Side-chain edits in an antibody Fv modelled against glycine cleavage system H protein

The binder covers a surface of glycine cleavage system H protein where a short loop and its flanking strands lie beside helices, mixing nonpolar side chains with charged ones. Every structure and every effect on binding described here is computed by structure prediction, not measured.

Target: MGVVRGCEVPEDLLYNIDNNVWIRKESDGTATVGLTSYACSLAGQIVSYTPKKVGKAVKKDKSCATVESGKWVGPAKTPVSGEVVATNDAVAAKPGLINEDPYGEGWLVKIKPDDWDGETGDLKTGGDALAAFEAKMDSDGFGGC

Starting design: VH: QVQLVQSGAEVKKPGSSVKVSCKASGGDDSNIAISWVRQAPGQGLEWMGWIWLEAGGANYAQKFQGRVIITADESSNTAYMELNSLKSEDTAVYYCAKIAYVENPGLLWFRLGALDIWGQGTMVTVSS VL: DIVLTQTPLSLPVSLGDQASISCRSSQSLLDDDGDTYLHWYLQKPGQSPKLLIYKDPNRYSGVPDRFSGSGSGTDFTLKISRVEAEDLGVYFCSQSIHPRLATFGAGTKLELK

The predicted pose of the binder on its target:
């Protein structure tokens, strides 16, 4: 488990650093998308979650879910293009689960990727992700989780 | 400076639907958030909902949930508001307006702000 | 929902008068970053609304300095120091403190005596 300024950053995930999201490929060929713990720290307590519907096509770097905290609203931007194949009923019932377990139970959508290998080359992982998040935290003026 | 131009006036029968367009032009290439606001004759302003023109999920006022569909066409930089099951009390001028949002740069999420640029309005009359 | 109550609903004036329009919010519009998410609009007859004050008390670009906003988290005032003919119309307050919940006051009509 990587940690940057007190924020958990699992080293086995792929990250879009600027969009502040993670993605994990599952053994069945689907991919799970969620917010990072850093994104959750910036957002505050999440109160609403509106994913794209199952069957909907989404494009890389476009919204796969709209998420709202008490102060902010915005897209979770998918790291890969594909079809939404699952949404998270546990998060729909309790949006704060995103804050409590962003890398586990707090996932946002599952996607069937159109072209995993062609679209993941710009994502960061491991030590490169930790270094990139630290640079982003510097740029954002963020002191720590 | 962004300019918003709406589709022309419409006359509709009760039970039908209307779809009003709002085309954004000018400005820089930044994403634009569009709000829909209506005003019945002699009445105040009533917020209906809003959408991003790029990558937009729509957001609706509770009163209009289930009756209004707000969509966007990114390629034409145009928002649409469709109101179904029209009644005589839906007779109003329908405005689109640009939201002057505040962005959280670390998160790339937004807060709503003022409506800084307004379209010219579209009169929708519902009569038998 | 956040309710905005405007008073008076009609404000008759003579040109050159000072005018004050009140907007009261059912909940605080002050955010923890110090910004107040209360806005003022003027709608002249036959025209679209136009922004006057955003995030009270900031004047929008091109708005004359005879317009000023003031207030606290729930009680707000729009003042016009010397009313001109072009200032006649309906004034609306509006709030945007929550991302999914924008509301308007009922309006105050500024009209000649």
């Amino acid at each position: 488990m990587g940690v940057v300024r007190g924020c958990e950053v699992p080293e086995d995930l792929l990250y879009n650093i600027d969009n502040n999201v993670w993605i994990r490929k599952e053994s069945d060929g689907t991919a799970t998308v969620g917010l990072t713990s850093y994104a959750c720290s910036l957002a505050g307590q999440i109160v609403s979650y509106t994913p794209k519907k199952v069957g909907k096509a989404v494009k890389k770097d476009k919204s796969c879910a709209t998420v709202e905290s008490g102060k902010w609203v915005g897209p979770a931007k998918t790291p890969v293009s594909g079809e939404v194949v699952a949404t998270n009923d546990a998060v729909a019932a309790k949006p704060g689960l995103i804050n409590e377990d962003p890398y586990g139970e707090g996932w946002l959508v599952k996607i069937k990727p159109d072209d995993w290998d062609g679209e993941t080359g710009d994502l960061k992982t491991g030590g490169d992700a930790l270094a990139a998040f630290e640079a982003k935290m510097d740029s954002d003026g963020f002191g720590g989780c | 400076q962004v300019q918003l131009v709406q589709s022309g006036a419409e006359v509709k029968k009760p039970g039908s639907s209307v779809k009003v367009s709002c085309k954004a032009s000018g400005g820089d290439d930044s994403n634009i958030a569009i709000s829909w606001v209506r005003q019945a004759p002699g009445q105040g302003l009533e917020w209906m909902g809003w959408i991003w023109l790029e990558a937009g999920g729509a957001n609706y006022a509770q009163k209009f949930q289930g009756r209004v569909i707000i969509t966007a066409d990114e390629s034409s930089n145009t928002a649409y508001m469709e109101l179904n099951s029209l009644k005589s009390e839906d007779t109003a001028v329908y405005y689109c307006a640009k939201i002057a949002y505040v962005e959280n740069p670390g998160l790339l999420w937004f807060r709503l702000g003022a409506l800084d640029i307004w379209g010219q309005g579209t009169m929708v009359t519902v009569s038998s | 929902d956040i309710v905005l109550t405007q008073t008076p609903l009609s404000l008759p004036v003579s040109l050159g008068d000072q005018a004050s329009i009140s907007c009261r919010s059912s909940q605080s519009l002050l955010d923890d970053d110090g910004d107040t998410y209360l806005h003022w609009y003027l709608q002249k007859p036959g025209q679209s609304p136009k922004l006057l004050i955003y995030k009270d008390p900031n004047r929008y670009s091109g708005v004359p300095d005879r317009f000023s906003g003031s207030g606290s988290g729930t009680d707000f005032t729009l003042k016009i120091s010397r009313v001109e003919a072009e200032d006649l119309g309906v004034y609306f307050c509006s709030q945007s403190i929550h991302p999914r919940l924008a509301t308007f006051g009922a309006g105050t009509k500024l009209e000649l005596k």

Residues are numbered sequentially along each chain, not by an antibody numbering scheme. Each variant is built on the running best, initially the starting design, and compared with it.

The first variant is heavy-chain A55L+W109F. A55, in CDR-H2, grazes target S63, while W109, in CDR-H3, lies against target L35, A43, V67, W72, V73 and G74 and hydrogen-bonds to the P75 backbone. The predicted effect on binding is a large impairment. The variant cannot be placed reliably on the target, so there are no contacts to explain the loss or assign it to either edit.

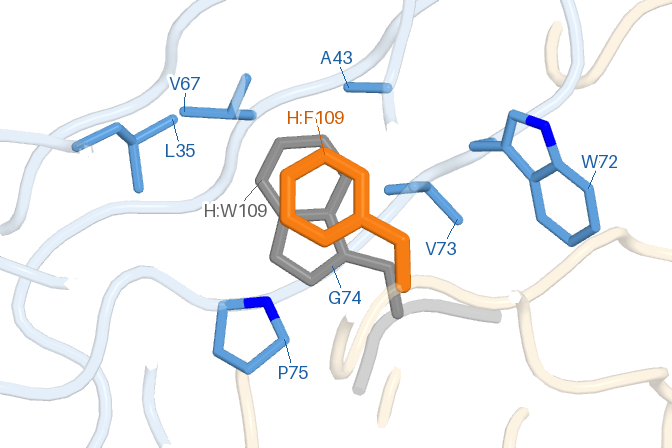
Heavy-chain W109F near target L35, A43, V67 and W72 to P75, with the old side chain gray, the new one orange and the target's residues blue. Only one of the repeated predictions is pictured each time, with dashes for its possible hydrogen bonds; the text counts only contacts that most of the models share.

Heavy-chain L108S comes next, paired with light-chain D32G. L108 brushes target D18, N19 and P75, and D32, in CDR-L1, forms a salt bridge with target K71. The resulting binder is predicted to be looser than the running best. S108 stays at the margin and G32 has no lasting contact. Losing a carboxylate beside the lysine is a plausible cost, although the serine may contribute.

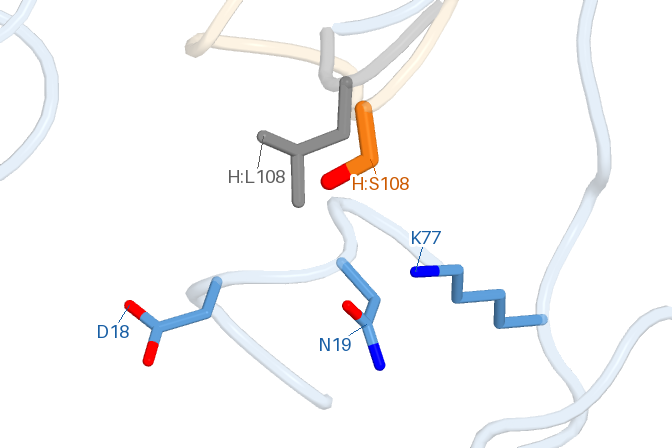
Heavy-chain L108S with target D18, N19 and K77.

Light-chain D31F+D32N+P99D replaces two aspartates that pair with target K71 and a CDR-L3 proline that rests against target E68, K71 and V73. In terms of predicted binding, these edits make the binder far inferior to the running best. No dependable binding mode emerges. Removing negative charge near K71 while adding it near E68 could be unfavorable on both sides.

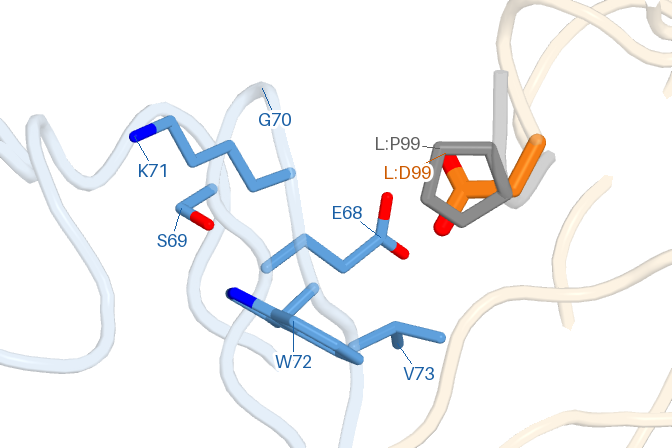
Light-chain P99D with target E68 to V73.

Heavy-chain W109L+F110M removes the broadly contacting tryptophan and its neighbor, whose backbone hydrogen-bonds to that of target V73. Following these edits, the binder is expected to bind much less tightly. Its position on the target becomes uncertain. One inference is that flexible, nonaromatic side chains support this stretch of CDR-H3 less well than rings do.

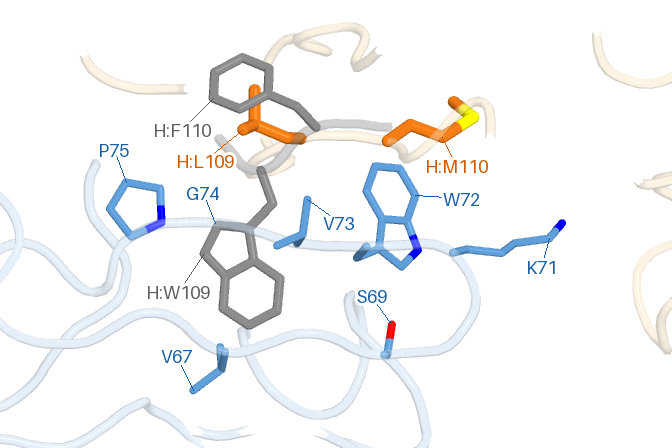
Heavy-chain W109L+F110M with target V67, S69 and K71 to P75.

In light-chain H98Y+R100P, the histidine being replaced only skims target G70, whereas the arginine lies along target E68 and forms a salt bridge with it. Against the running best, the computed advantage goes to the running best by a wide margin. The modelled complex is too uncertain to read. Proline restricts the backbone and may distort CDR-L3, but the larger ring at 98 could also be responsible.

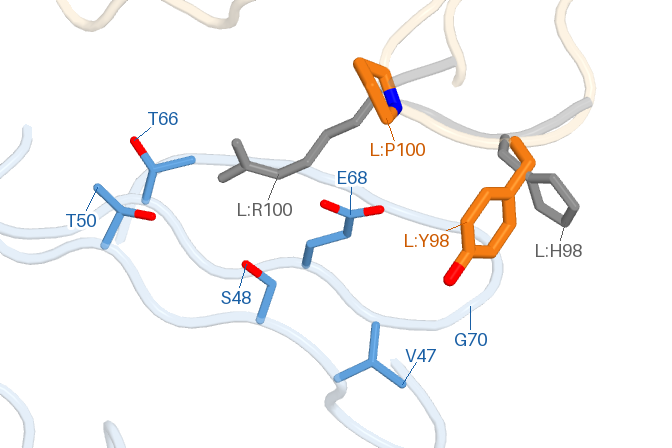
Light-chain H98Y+R100P, laid onto the earlier design's pose, with target V47, S48, T50, T66, E68 and G70.

Heavy-chain G106A+L107I+W109F alters the tryptophan along with G106, whose backbone hydrogen-bonds to target N20 and K136, and L107, which nestles against target A39, L42, A43 and W72. The prediction is an impairment of binding. A106 keeps its hydrogen bonds and reaches target D140, but I107 trades W72 for N20, and F109 loses L35 and the bond to P75. New contacts elsewhere, including one from the heavy-chain E54 backbone to target K52, apparently do not compensate. The branching of isoleucine close to the backbone may suit this site less well than leucine's shape.

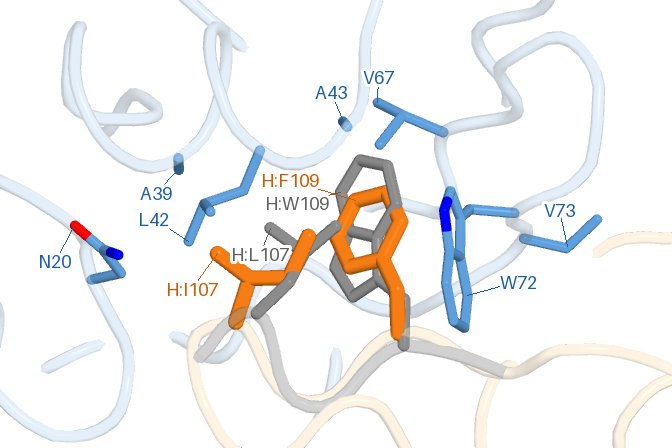
Heavy-chain L107I+W109F with target N20, A39, L42, A43, V67, W72 and V73.

The next variant combines heavy-chain G106A+F110Y with light-chain P99I. G106 and F110 bind through their backbones, and P99 touches target E68, K71 and V73. The resulting binder is predicted to be tighter than the running best. A106 meets target L42 and D140, keeping the bond to K136 though not to N20, and Y110 keeps the bond to V73. I99 retains the proline's partners and adds a backbone hydrogen bond with target G70, plausibly because it has the amide hydrogen that proline lacks. The gain cannot be assigned to one edit, and all three are carried forward.

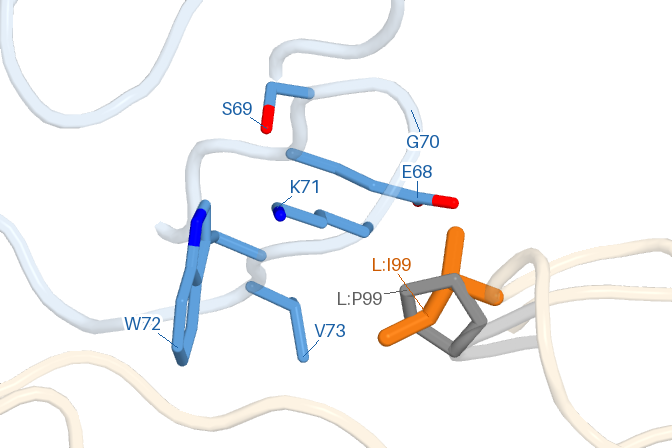
Light-chain P99I with target E68 to V73.

Heavy-chain R111K is tested with light-chain R100G. R111 lies against target K71 and W72, close to the lysine's like charge, while R100 now hydrogen-bonds to target S48 as well as pairing with E68. In terms of binding, the edits presumably leave the binder on par with the running best, and they are not kept. K111 reproduces the arginine's contacts, G100 makes no persistent ones, and light-chain D33 gains a salt bridge with K71. The salt bridge to E68 therefore appears dispensable.

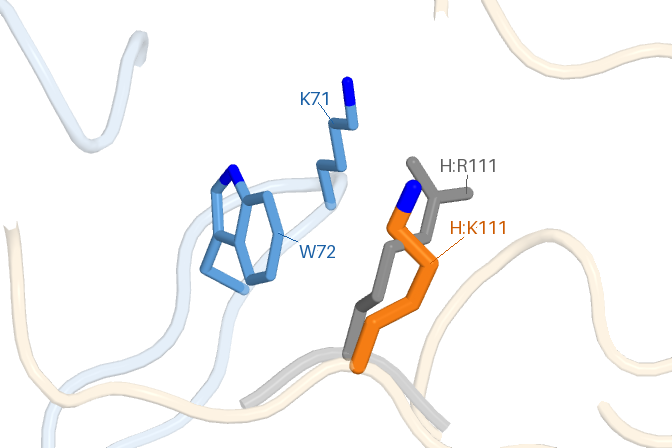
Heavy-chain R111K with target K71 and W72.

Heavy-chain A106V+R111W enlarges the alanine that touches target L42, D140 and K136 and replaces the arginine beside K71 and W72. Following these edits, the binder is predicted to bind far less tightly. V106 loses the backbone bond to K136, perhaps because its bulk displaces the loop. W111 keeps the arginine's partners without the like charge, and light-chain D33, D35 and Y37 gain contacts with K71, yet these apparent benefits are not enough.

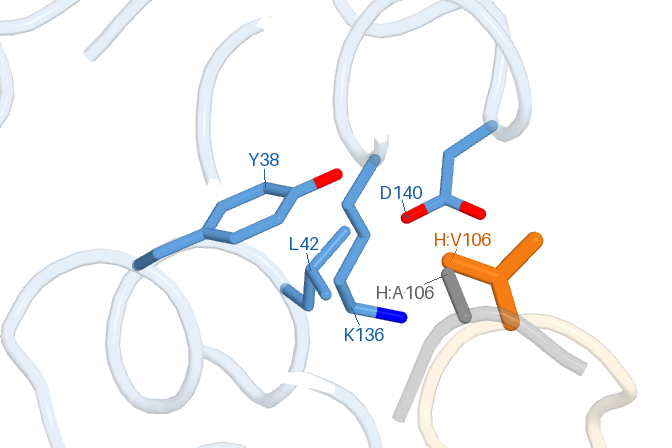
Heavy-chain A106V with target Y38, L42, K136 and D140.

Heavy-chain V102I+L107F changes a valine at the fringe of target W72 and the leucine set among A39, L42, A43 and W72. In predicted binding, the running best has a large advantage. I102 remains peripheral, while F107 keeps L42 and W72 but loses both alanines. The ring probably cannot settle as close to the helix as leucine does.

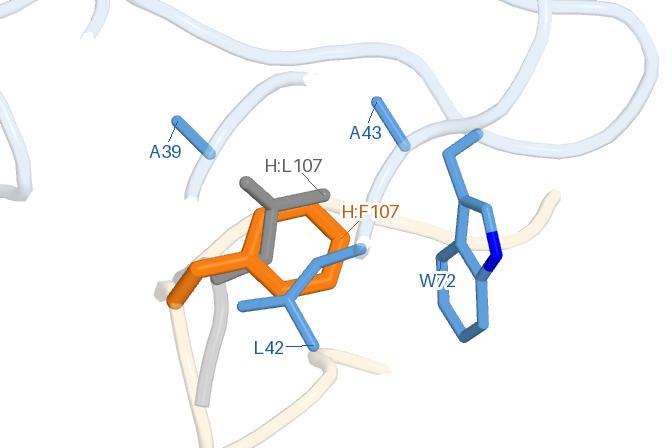
Heavy-chain L107F with target A39, L42, A43 and W72.

Heavy-chain L107Y+Y110R replaces the same leucine and the tyrosine whose backbone pairs with target V73. The probable effect on binding is a severe impairment. The variant finds no reliable placement. Poor tolerance of a ring at 107 would agree with the preceding variant, though a new positive charge at 110 may matter too.

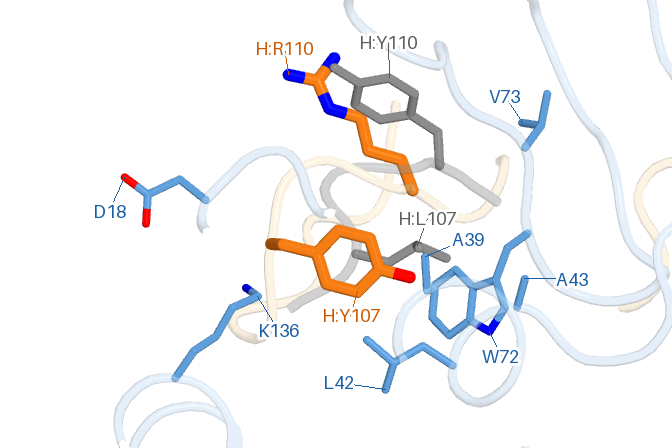
Heavy-chain L107Y+Y110R with target D18, A39, L42, A43, W72, V73 and K136.

Heavy-chain A106G+L107N is joined by light-chain R100W. The alanine and leucine share target L42, and the arginine engages S48 and E68. The resulting binder is computed to be looser than the running best. G106 keeps only the bond to K136, N107 makes no stable contact, and W100 rests on target G70. Heavy-chain L108 moves against target N20 and A39, W109 switches its hydrogen bond from P75 to A39, and light-chain I99 loses V73. The loop seems to rearrange once a polar residue faces the nonpolar patch.

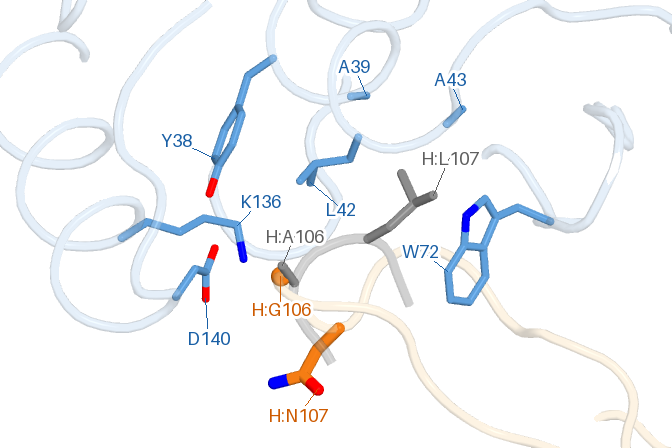
Heavy-chain A106G+L107N with target Y38, A39, L42, A43, W72, K136 and D140.

Light-chain I99V+R100I shortens the isoleucine that touches target E68, G70, K71 and V73 and again removes the arginine at E68. Predicted binding is on par with the running best, which stays unchanged. V99 keeps V73 and the backbone bond with G70, while I100 only grazes V47 and E68. This suggests that the backbone bond matters more than side-chain length at 99.

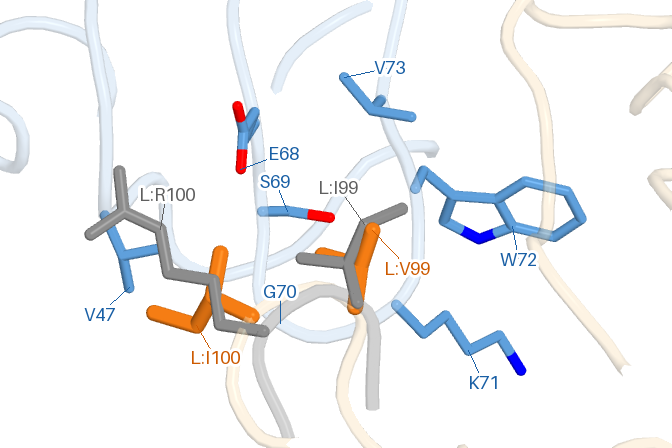
Light-chain I99V+R100I with target V47 and E68 to V73.

Heavy-chain A55L+G57A enlarges two CDR-H2 residues that hardly reach the target, A55 now near K52 and T66 and G57 near T50. Following these edits, the binder is expected to bind more tightly. L55 lies against target G74 and P75, and A57 against T66, probably burying nonpolar surface that the smaller residues left open. Both edits are carried forward. Leucine at 55, also present in the first variant, is evidently acceptable in this setting.

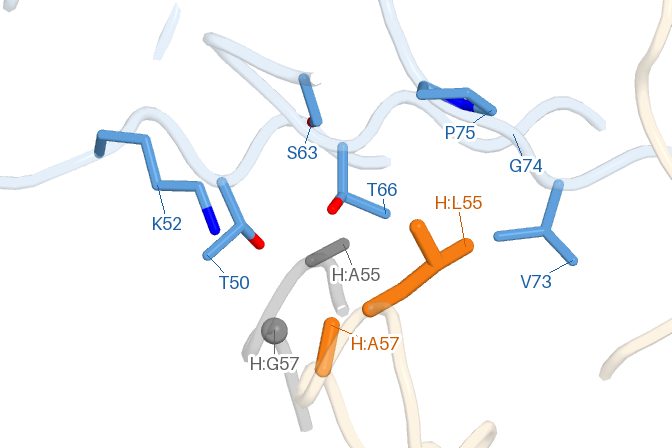
Heavy-chain A55L+G57A with target T50, K52, S63, T66 and V73 to P75.

Heavy-chain A106Y+W109Y puts tyrosine in place of the alanine beside target L42, D140 and K136 and of the tryptophan that spans L35 to P75. The predicted comparison strongly favors the running best. Y106 loses the bond to K136, as valine did. Y109 loses L35, V67 and the bond to P75, and heavy-chain L107 loses W72, although light-chain D32 gains a salt bridge with K71. Crowding at 106 and a hydroxyl in a nonpolar site at 109 are both possible causes.

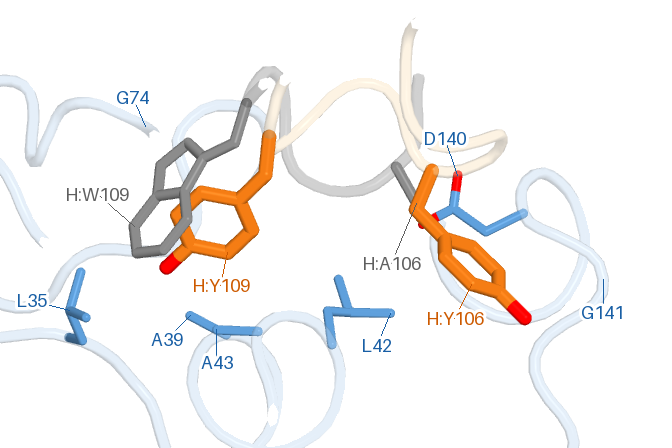
Heavy-chain A106Y+W109Y with target L35, A39, L42, A43, G74, D140 and G141.

Heavy-chain W109F returns, this time with light-chain R100Q. W109 still covers its nonpolar patch and bonds to target P75, and R100 engages S48 and E68. The predicted effect on binding is an improvement, and both edits are kept. F109 gives up L35, A43 and the hydrogen bond but lies against V67 and W72 to P75. Q100 hydrogen-bonds to target E68 and the S69 backbone, which its shorter, neutral side chain may reach more easily. Since W109F also appears in two variants that fared worse, its value likely depends on the surrounding residues, or the glutamine may supply the gain.

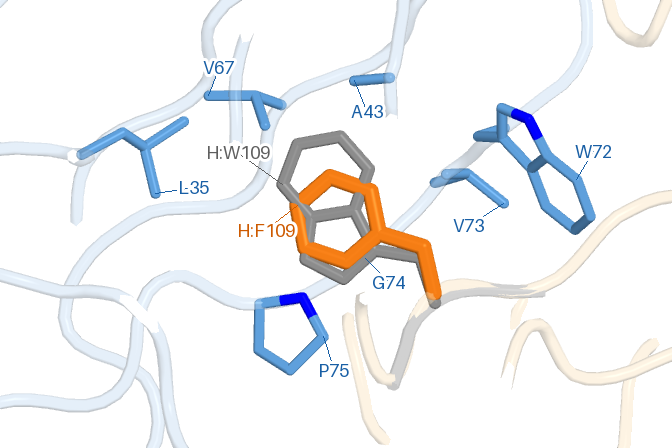
Heavy-chain W109F with target L35, A43, V67 and W72 to P75.

Heavy-chain N104E is paired with light-chain D31G. N104 rests on target W72, and D31 lies against K71 and forms a salt bridge with it. The resulting binder is predicted to be much looser than the running best. E104 still touches W72, but G31 no longer holds the target. Heavy-chain A106 loses L42, F109 exchanges P75 for A43, and Y110 gains side contact with V73. The lost salt bridge is a likely cause, though the added charge at 104 is not tested separately.

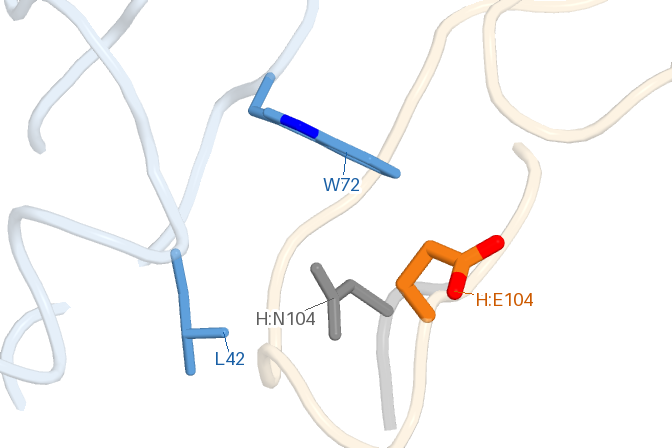
Heavy-chain N104E with target L42 and W72.

The best design overall carries heavy-chain A55L+G57A+G106A+W109F+F110Y and light-chain P99I+R100Q. It is predicted to bind far better than the starting design, and its interface is modelled with confidence.

Final design: VH: QVQLVQSGAEVKKPGSSVKVSCKASGGDDSNIAISWVRQAPGQGLEWMGWIWLELGAANYAQKFQGRVIITADESSNTAYMELNSLKSEDTAVYYCAKIAYVENPALLFYRLGALDIWGQGTMVTVSS VL: DIVLTQTPLSLPVSLGDQASISCRSSQSLLDDDGDTYLHWYLQKPGQSPKLLIYKDPNRYSGVPDRFSGSGSGTDFTLKISRVEAEDLGVYFCSQSIHIQLATFGAGTKLELK

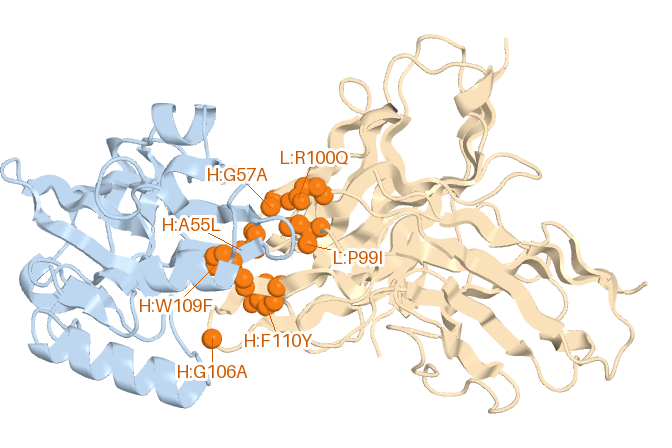
The whole final complex, with the target pale blue, the binder pale orange and the side chains that differ from the start as orange spheres.

On this target, the predictions favor a binder that surrounds the stretch from E68 to P75 and extends CDR-H3 to the neighboring helices. In the heavy chain, they favor a small residue at 106, preferably alanine, that preserves the backbone bond to target K136, and leucine at 107 against A39, L42, A43 and W72. Position 109 suits phenylalanine or tryptophan, depending on context, and 110 an aromatic residue whose backbone pairs with V73. Arginine or lysine serves at 111. Heavy-chain W50 and W52 cover V73, N59 hydrogen-bonds to E68, and leucine at 55, introduced with alanine at 57, extends the contact to T66, G74 and P75.

In the light chain, the predictions favor aspartate at 31 facing target K71, with its acidic neighbors retained, and isoleucine or valine at 99 bonding through the backbone to G70. Position 100 tolerates several side chains, with glutamine in the best design. Although these edits are only tested in combination, the predictions argue against bulk at heavy-chain 106, aromatic or polar residues at 107, and leucine or tyrosine at 109, as well as against aspartate at light-chain 99, proline at 100 and removal of the negative charge around target K71.